# Substitutions in a nanobody against Rhizobium phosphoribosyl-dephospho-CoA transferase

Target sequence, possibly one domain of the enzyme: MFADHPRLQSEPFVLEWSRRGWPLISRRPEPGERIGISVGLPLPPNAGKKRLSLVVQEHQIQSVDRPPTLNSVDHRAPSGWLPTLRTLDSLASRHGIEARVFGSLGWSVITGLNYLTATSDLDFLFYFHRDTNLVSLVEDLARIESAAPMRLDGELIRSDGAGVNWREFDGATGDVLVKSISGATMSAPAVFRDGGALQ

Starting nanobody: QVQLVESGGGLVQPGGSLRLSCAASGIISSNNSMGWYRQAPGKQRELVARSSSGGPPTYADSVKGRFTISRDNDKSTVYLQMNSLKPEDTAVYYCNIFNRYWRTLVGLGSWGQGTQVTVSS

The site on this transferase centers on two strand segments, Leu24 to Ser26 and Gln62 to Asp65, with nearby hydrophobic side chains and a loop around Asp160. The binder's third complementarity-determining region (CDR3) pairs with both segments through backbone hydrogen bonds, while CDR1 meets the loop.

All structures and binding effects here are computed rather than measured. Numbering is sequential along each chain and follows no antibody scheme. Each variant is made from and compared with the template, the best design so far.

1. Binder Asn31, in CDR1, rests against target Asp160. What does N31E do?

Prediction: Binding is expected to stay about the same, and the template is kept. The variant cannot be placed reliably on the target, so the contacts of Glu31 are unknown.

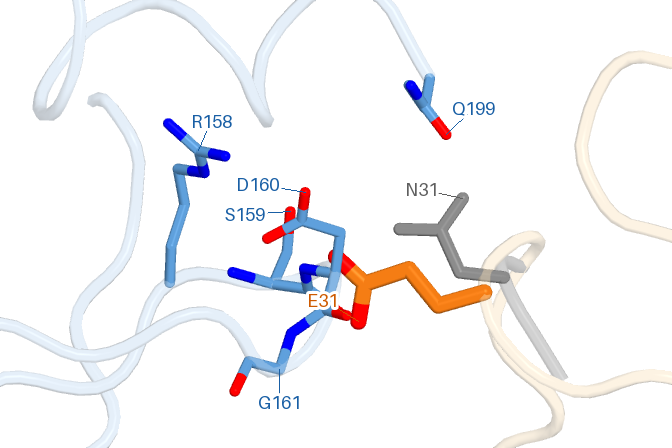
N31E overlaid on the template's pose, with the old side chain gray, the new one orange and target residues, including Ser159 and Asp160, blue. The close-ups each come from a single predicted structure, whose polar contacts are dashed; the description keeps to bonds found in a majority of the models.

2. In CDR3, binder Arg103 lies against target Phe102 and Leu125, near the like charge of target Arg51. How does R103P fare?

Prediction: This variant is predicted to bind more weakly and is dropped. Its pose is uncertain, but proline may cost more in packing and backbone freedom than it saves in charge repulsion.

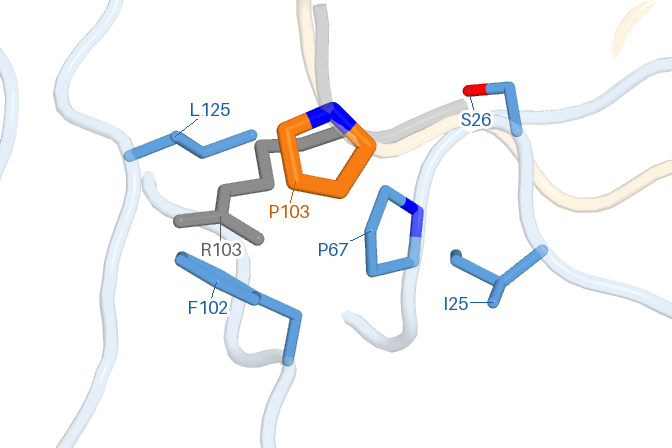
R103P with target Ser26, Phe102 and Leu125.

3. Further along CDR3, Leu105 touches target Pro23, Asp65 to Pro67, Trp107 and Ile110, while binder Val106 touches target Val39 and Ile61. What follows from L105S/V106M?

Prediction: The pair is predicted to bind more weakly, so the template stands. No dependable pose emerges. Serine may leave a hydrophobic patch uncovered, or methionine may crowd its neighbors.

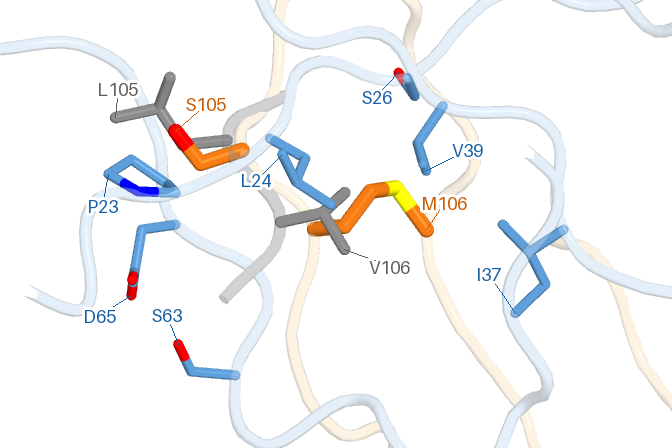
L105S/V106M with target Pro23, Leu24, Val39 and Asp65.

4. Binder Gly107, in CDR3, forms backbone hydrogen bonds with target Gln62 and Ser63. What is the effect of G107S?

Prediction: The variant is predicted to bind more tightly and becomes the template. Ser107 makes the same bonds, so contacts do not explain the gain. Serine is less flexible than glycine and may steady the paired backbone.

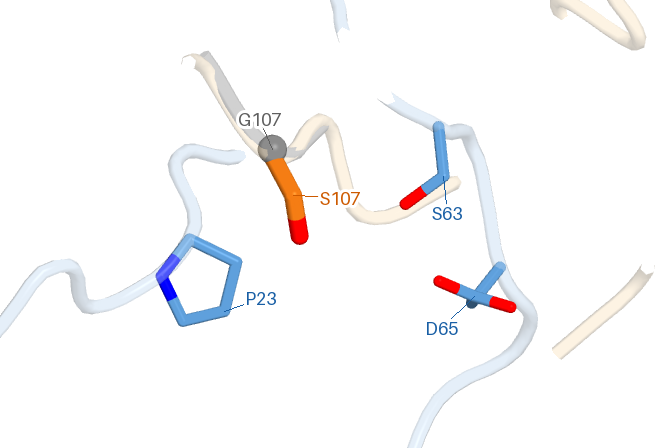
G107S with target Pro23, Ser63 and Asp65.

5. In the template's CDR3, Tyr101 lies against target Asp160 and Gly161, and Thr104 hydrogen-bonds to target Ser26 and touches target Val64. How does Y101F/T104S compare?

Prediction: Modelled binding is essentially unchanged, and neither substitution is kept. Phe101 retains the packing and adds a backbone hydrogen bond to target Ser26. Ser104 keeps its bonds but loses target Val64. The two effects may be small or may cancel.

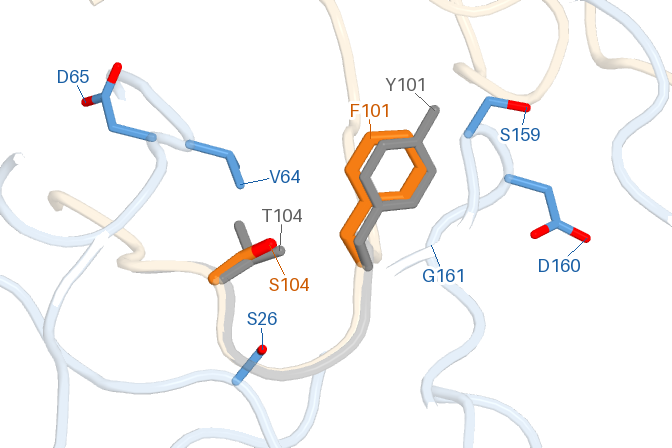
Y101F/T104S with target Ser26, Val64, Asp160 and Gly161.

6. Binder Asn99, also in CDR3, touches target Val64, and binder Tyr101 sits against target Asp160 and Gly161. What does N99Q/Y101D do?

Prediction: This pair is predicted to bind more tightly and is carried forward. Gln99 still touches target Val64, while Asp101 keeps only target Gly161. In CDR1, Ile28 gains packing and a hydrogen bond with target Arg66, and Ser30 gains a backbone bond with target Ser159. A better-seated CDR1 may be the reason, though neither substitution can be credited alone.

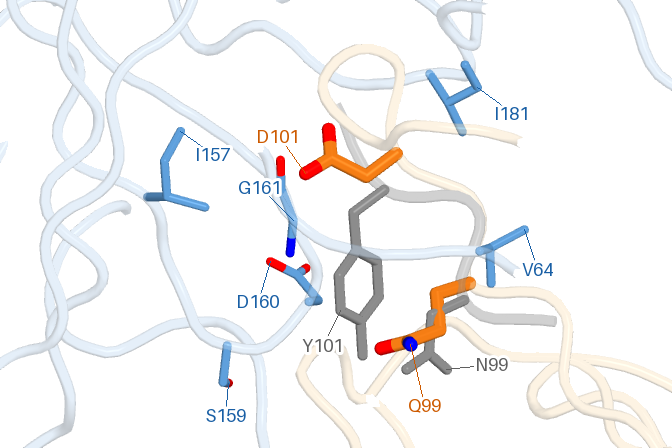
N99Q/Y101D with target Val64, Ser159, Asp160 and Gly161.

7. Binder Thr104 bonds to target Ser26 through both backbone and side chain. Binder Leu105 nestles among target Pro23, Arg66, Pro67, Trp107 and Ile110. What happens with T104G/L105I?

Prediction: The template stays, as the variant is predicted to bind more weakly. Gly104 holds target Ser26 by its backbone alone, and Ile105 no longer reaches target Arg66 or Ile110. Removing the threonine side chain may loosen the loop, but this pair alone cannot separate the causes.

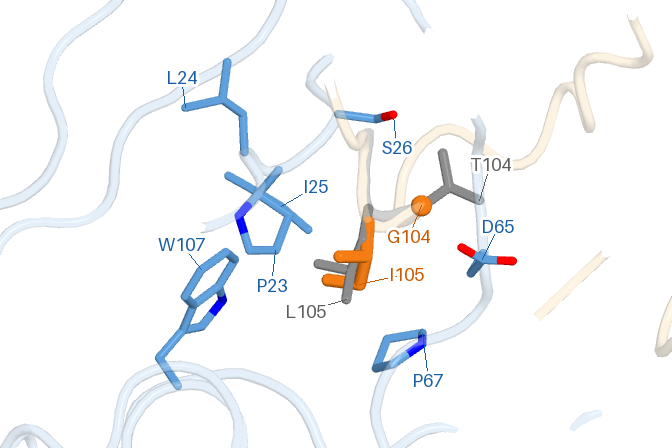
T104G/L105I with target Pro23, Ser26, Pro67 and Trp107.

8. Binder Leu105 covers that same largely hydrophobic patch and pairs with the backbone of target Asp65. What does L105I do alone?

Prediction: It is predicted to bind about as tightly as the template and is not adopted. Ile105 keeps the backbone bond and touches target Pro23, Asp65 and Trp107. Either branched hydrophobic residue seems to serve, which points to T104G as the likely liability in variant 7.

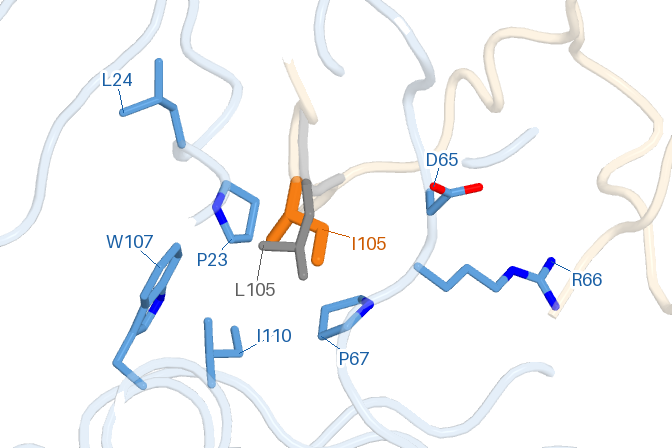
L105I with target Pro23, Asp65, Trp107 and Ile110.

9. Binder Arg103 leans on target Phe102 and Leu125, and binder Leu105 on the patch around target Trp107. How does R103K/L105I fare?

Prediction: Computed binding stays level, so the template is retained. Lys103 touches the same two residues, and Ile105 remains on the patch. Like arginine, lysine has a long hydrocarbon stem, which probably supplies the packing.

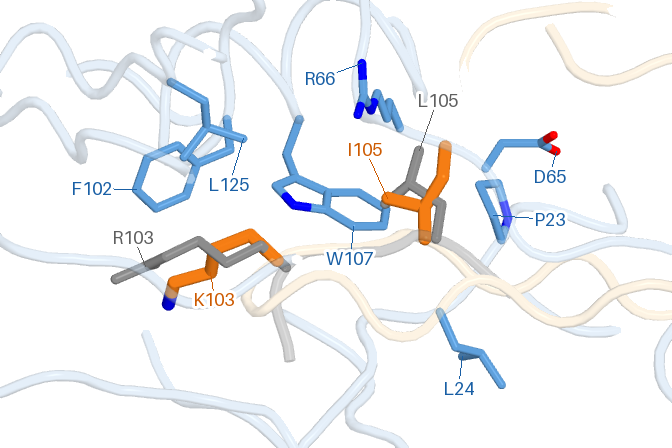
R103K/L105I with target Pro23, Phe102, Trp107 and Leu125.

10. In CDR3, binder Trp102 contacts target Lys179, Ser180 and Ile181. What is the effect of W102F?

Prediction: No clear change in binding is predicted, and tryptophan stays. The phenylalanine keeps all three neighbors, adds target Arg27 and makes a backbone hydrogen bond to target Ser26. A smaller aromatic ring appears sufficient for this surface.

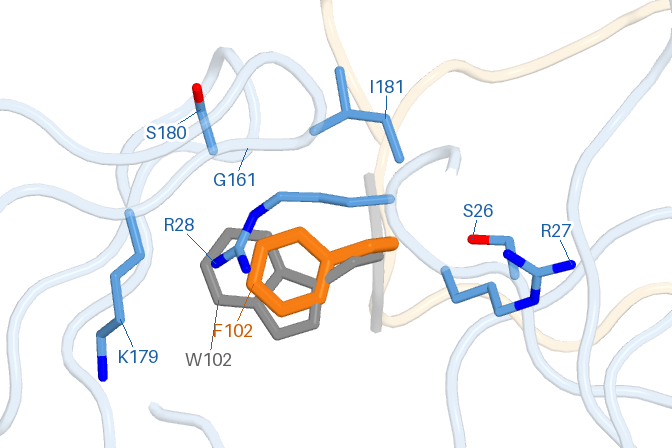
W102F with target Arg27, Lys179, Ser180 and Ile181.

11. Binder Arg100, in CDR3, only grazes target Ile37 and Ile181, while binder Thr104 bonds to target Ser26. What follows from R100P/T104G?

Prediction: Predicted to bind more weakly, this variant is set aside. Pro100 brushes target Asp160 and Gly161, and Gly104 keeps backbone bonds to target Ser26. New bonds form with target Val64, but CDR1 loses contacts with target Arg66 and Ser159. Glycine is again a suspect, although proline may also distort the loop.

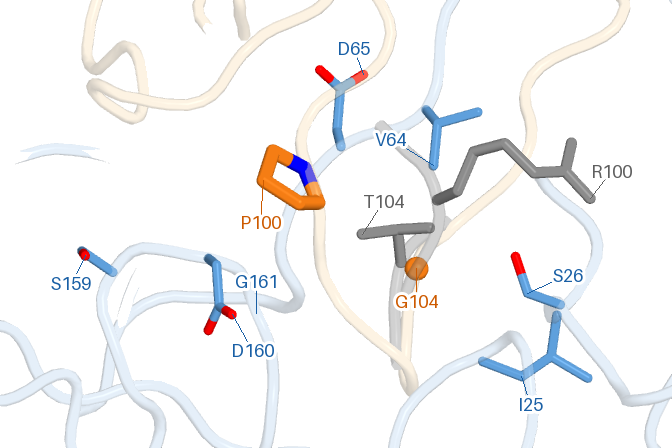
R100P/T104G with target Ser26, Val64, Asp160 and Gly161.

12. Binder Leu105 sits against target Trp107 and its neighbors, and binder Ser107 pairs with target Gln62 and Ser63. What does L105R/S107Y do?

Prediction: The variant is predicted to bind much more weakly and is discarded. Arg105 gains a salt bridge with target Asp65 but loses target Trp107, Tyr107 lies against target Pro23 and Ser63, and CDR1 loses contacts. A charge on the hydrophobic patch, a bulky ring beside it, or both may outweigh the added interactions.

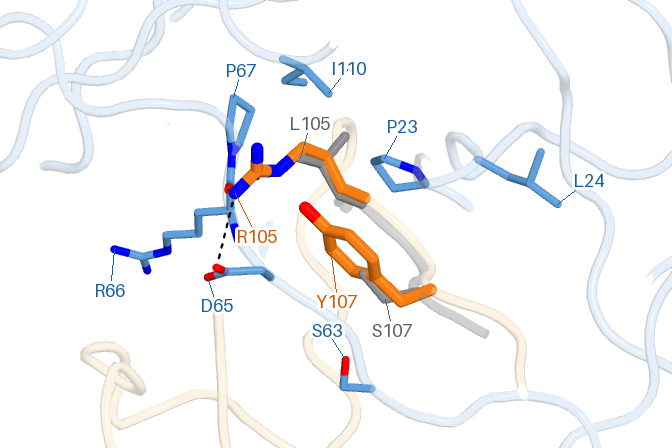
L105R/S107Y with target Pro23, Ser63, Asp65 and Arg66.

13. Binder Gly109, late in CDR3, makes a backbone bond with target Gln60, while binder Leu105 covers the hydrophobic patch. How does L105S/G109N compare?

Prediction: This pair is predicted to bind far more weakly, leaving the template in place. Without a trustworthy pose, any explanation is tentative. Serine may forfeit hydrophobic packing, as suspected in variant 3, and asparagine may add a cost of its own.

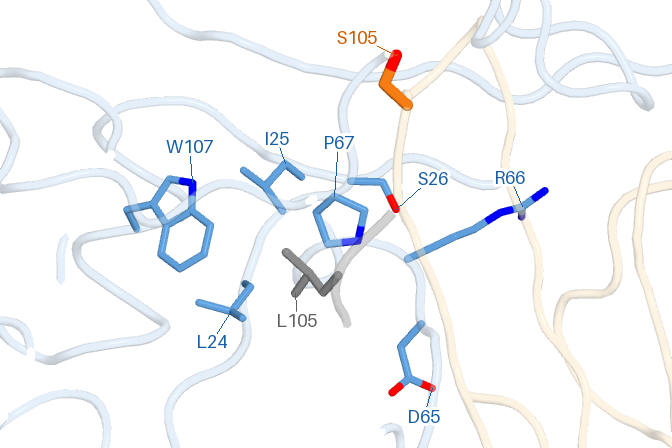
L105S overlaid on the template's pose, with target Asp65, Pro67 and Trp107.

14. Binder Asp101 touches target Gly161, and the hydroxyl of binder Thr104 bonds to target Ser26. What happens with D101F/T104I?

Prediction: The variant is predicted to bind much more weakly and is not kept. Phe101 meets target Asp160 and Gly161, while Ile104, which has no hydroxyl, presses against target Asp65 and Arg66. CDR1 loses hydrogen bonds. Phenylalanine was tolerated in variant 5, so the bulkier isoleucine is a plausible cause, but losing Asp101 may matter too.

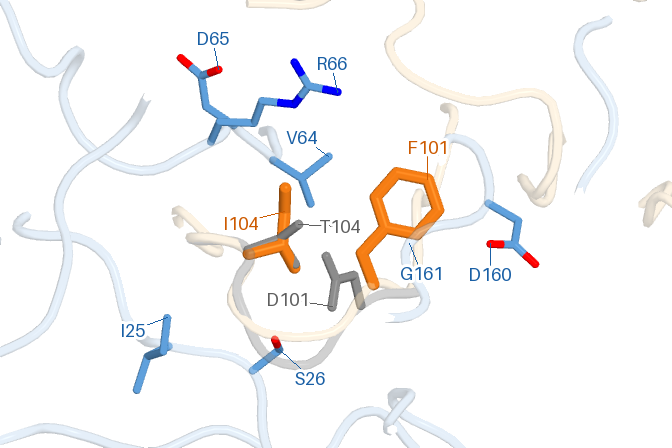
D101F/T104I with target Ser26, Asp65, Arg66 and Gly161.

15. Binder Leu105 rests on the patch around target Pro23 and Trp107, and binder Gly109 bonds to the backbone of target Gln60. What is the effect of L105I/G109A?

Prediction: This variant is predicted to bind much more tightly and becomes the template. Ile105 touches target Pro23, Pro67 and Trp107. Ala109 loses the backbone bond and only skims target Gly21 and Gln62, while binder Gln1 and Val2 gain bonds to target Arg66 and Asp65, respectively. Because L105I alone was neutral, G109A likely drives the gain, by itself or together with isoleucine. Its contacts do not explain this, though alanine may favor the loop's bound shape.

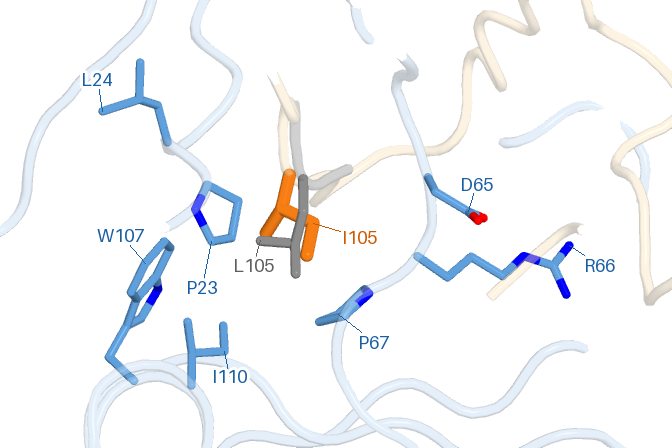
L105I with target Pro23, Asp65, Pro67 and Trp107.

16. Binder Thr104 now bonds to target Ser26 and also touches target Val64 and Asp65. How does T104S fare?

Prediction: With serine the design is predicted to bind more weakly, so threonine stays. Ser104 keeps only the backbone pairing with target Ser26, and binder Asn31 loses a bond to target Asp160. Threonine's methyl group probably supplies packing and orients the hydroxyl. In variant 5, the different template or the accompanying Y101F may have masked this cost.

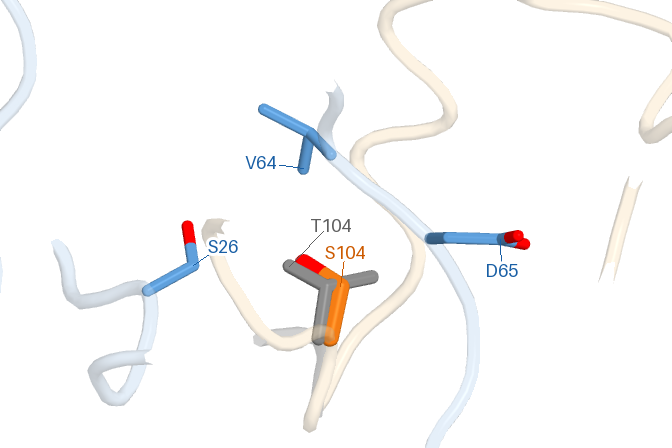
T104S with target Ser26, Val64 and Asp65.

The best design overall is variant 15, which carries N99Q/Y101D/L105I/G107S/G109A. It has a confidently modelled interface and is predicted to bind much more tightly than the starting nanobody.

Final sequence: QVQLVESGGGLVQPGGSLRLSCAASGIISSNNSMGWYRQAPGKQRELVARSSSGGPPTYADSVKGRFTISRDNDKSTVYLQMNSLKPEDTAVYYCNIFQRDWRTIVSLASWGQGTQVTVSS

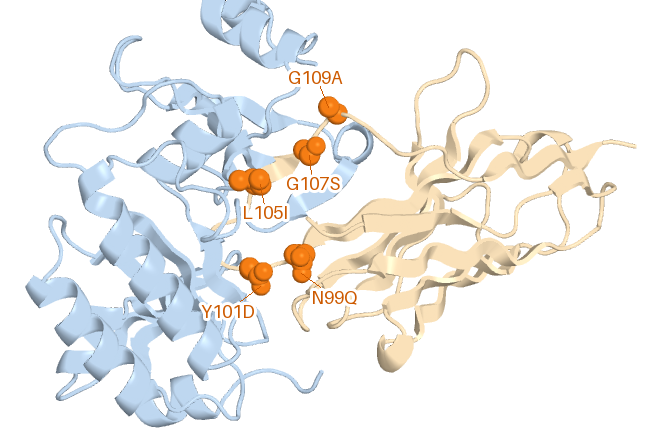
The whole final complex, with the target pale blue, the binder pale orange and side chains that differ from the start as orange spheres.

Against this target, the predictions favor a CDR3 whose residues 104 to 107 pair by backbone with both target strands. Threonine best suits binder position 104, offering a hydroxyl to target Ser26 and compact packing against target Val64. Position 105 suits leucine or isoleucine, and binder Val106 and Leu108 add hydrophobic contact around target Ile61. Binder position 102 accepts tryptophan or phenylalanine, and 103 accepts long-stemmed arginine or lysine.

The predictions also favor small side chains over glycine at binder positions 107 (serine) and 109 (alanine). Gln99 and Asp101 are favored as a pair, and in the final model they form a hydrogen bond to target Asp65 and a salt bridge to target Arg66, respectively. Disfavored binder choices are proline at 103 and, in the final template, serine at 104. On evidence from paired substitutions, the predictions also argue against glycine or isoleucine at 104 and serine or arginine at 105, and suggest caution with Pro100, Met106, Tyr107 and Asn109.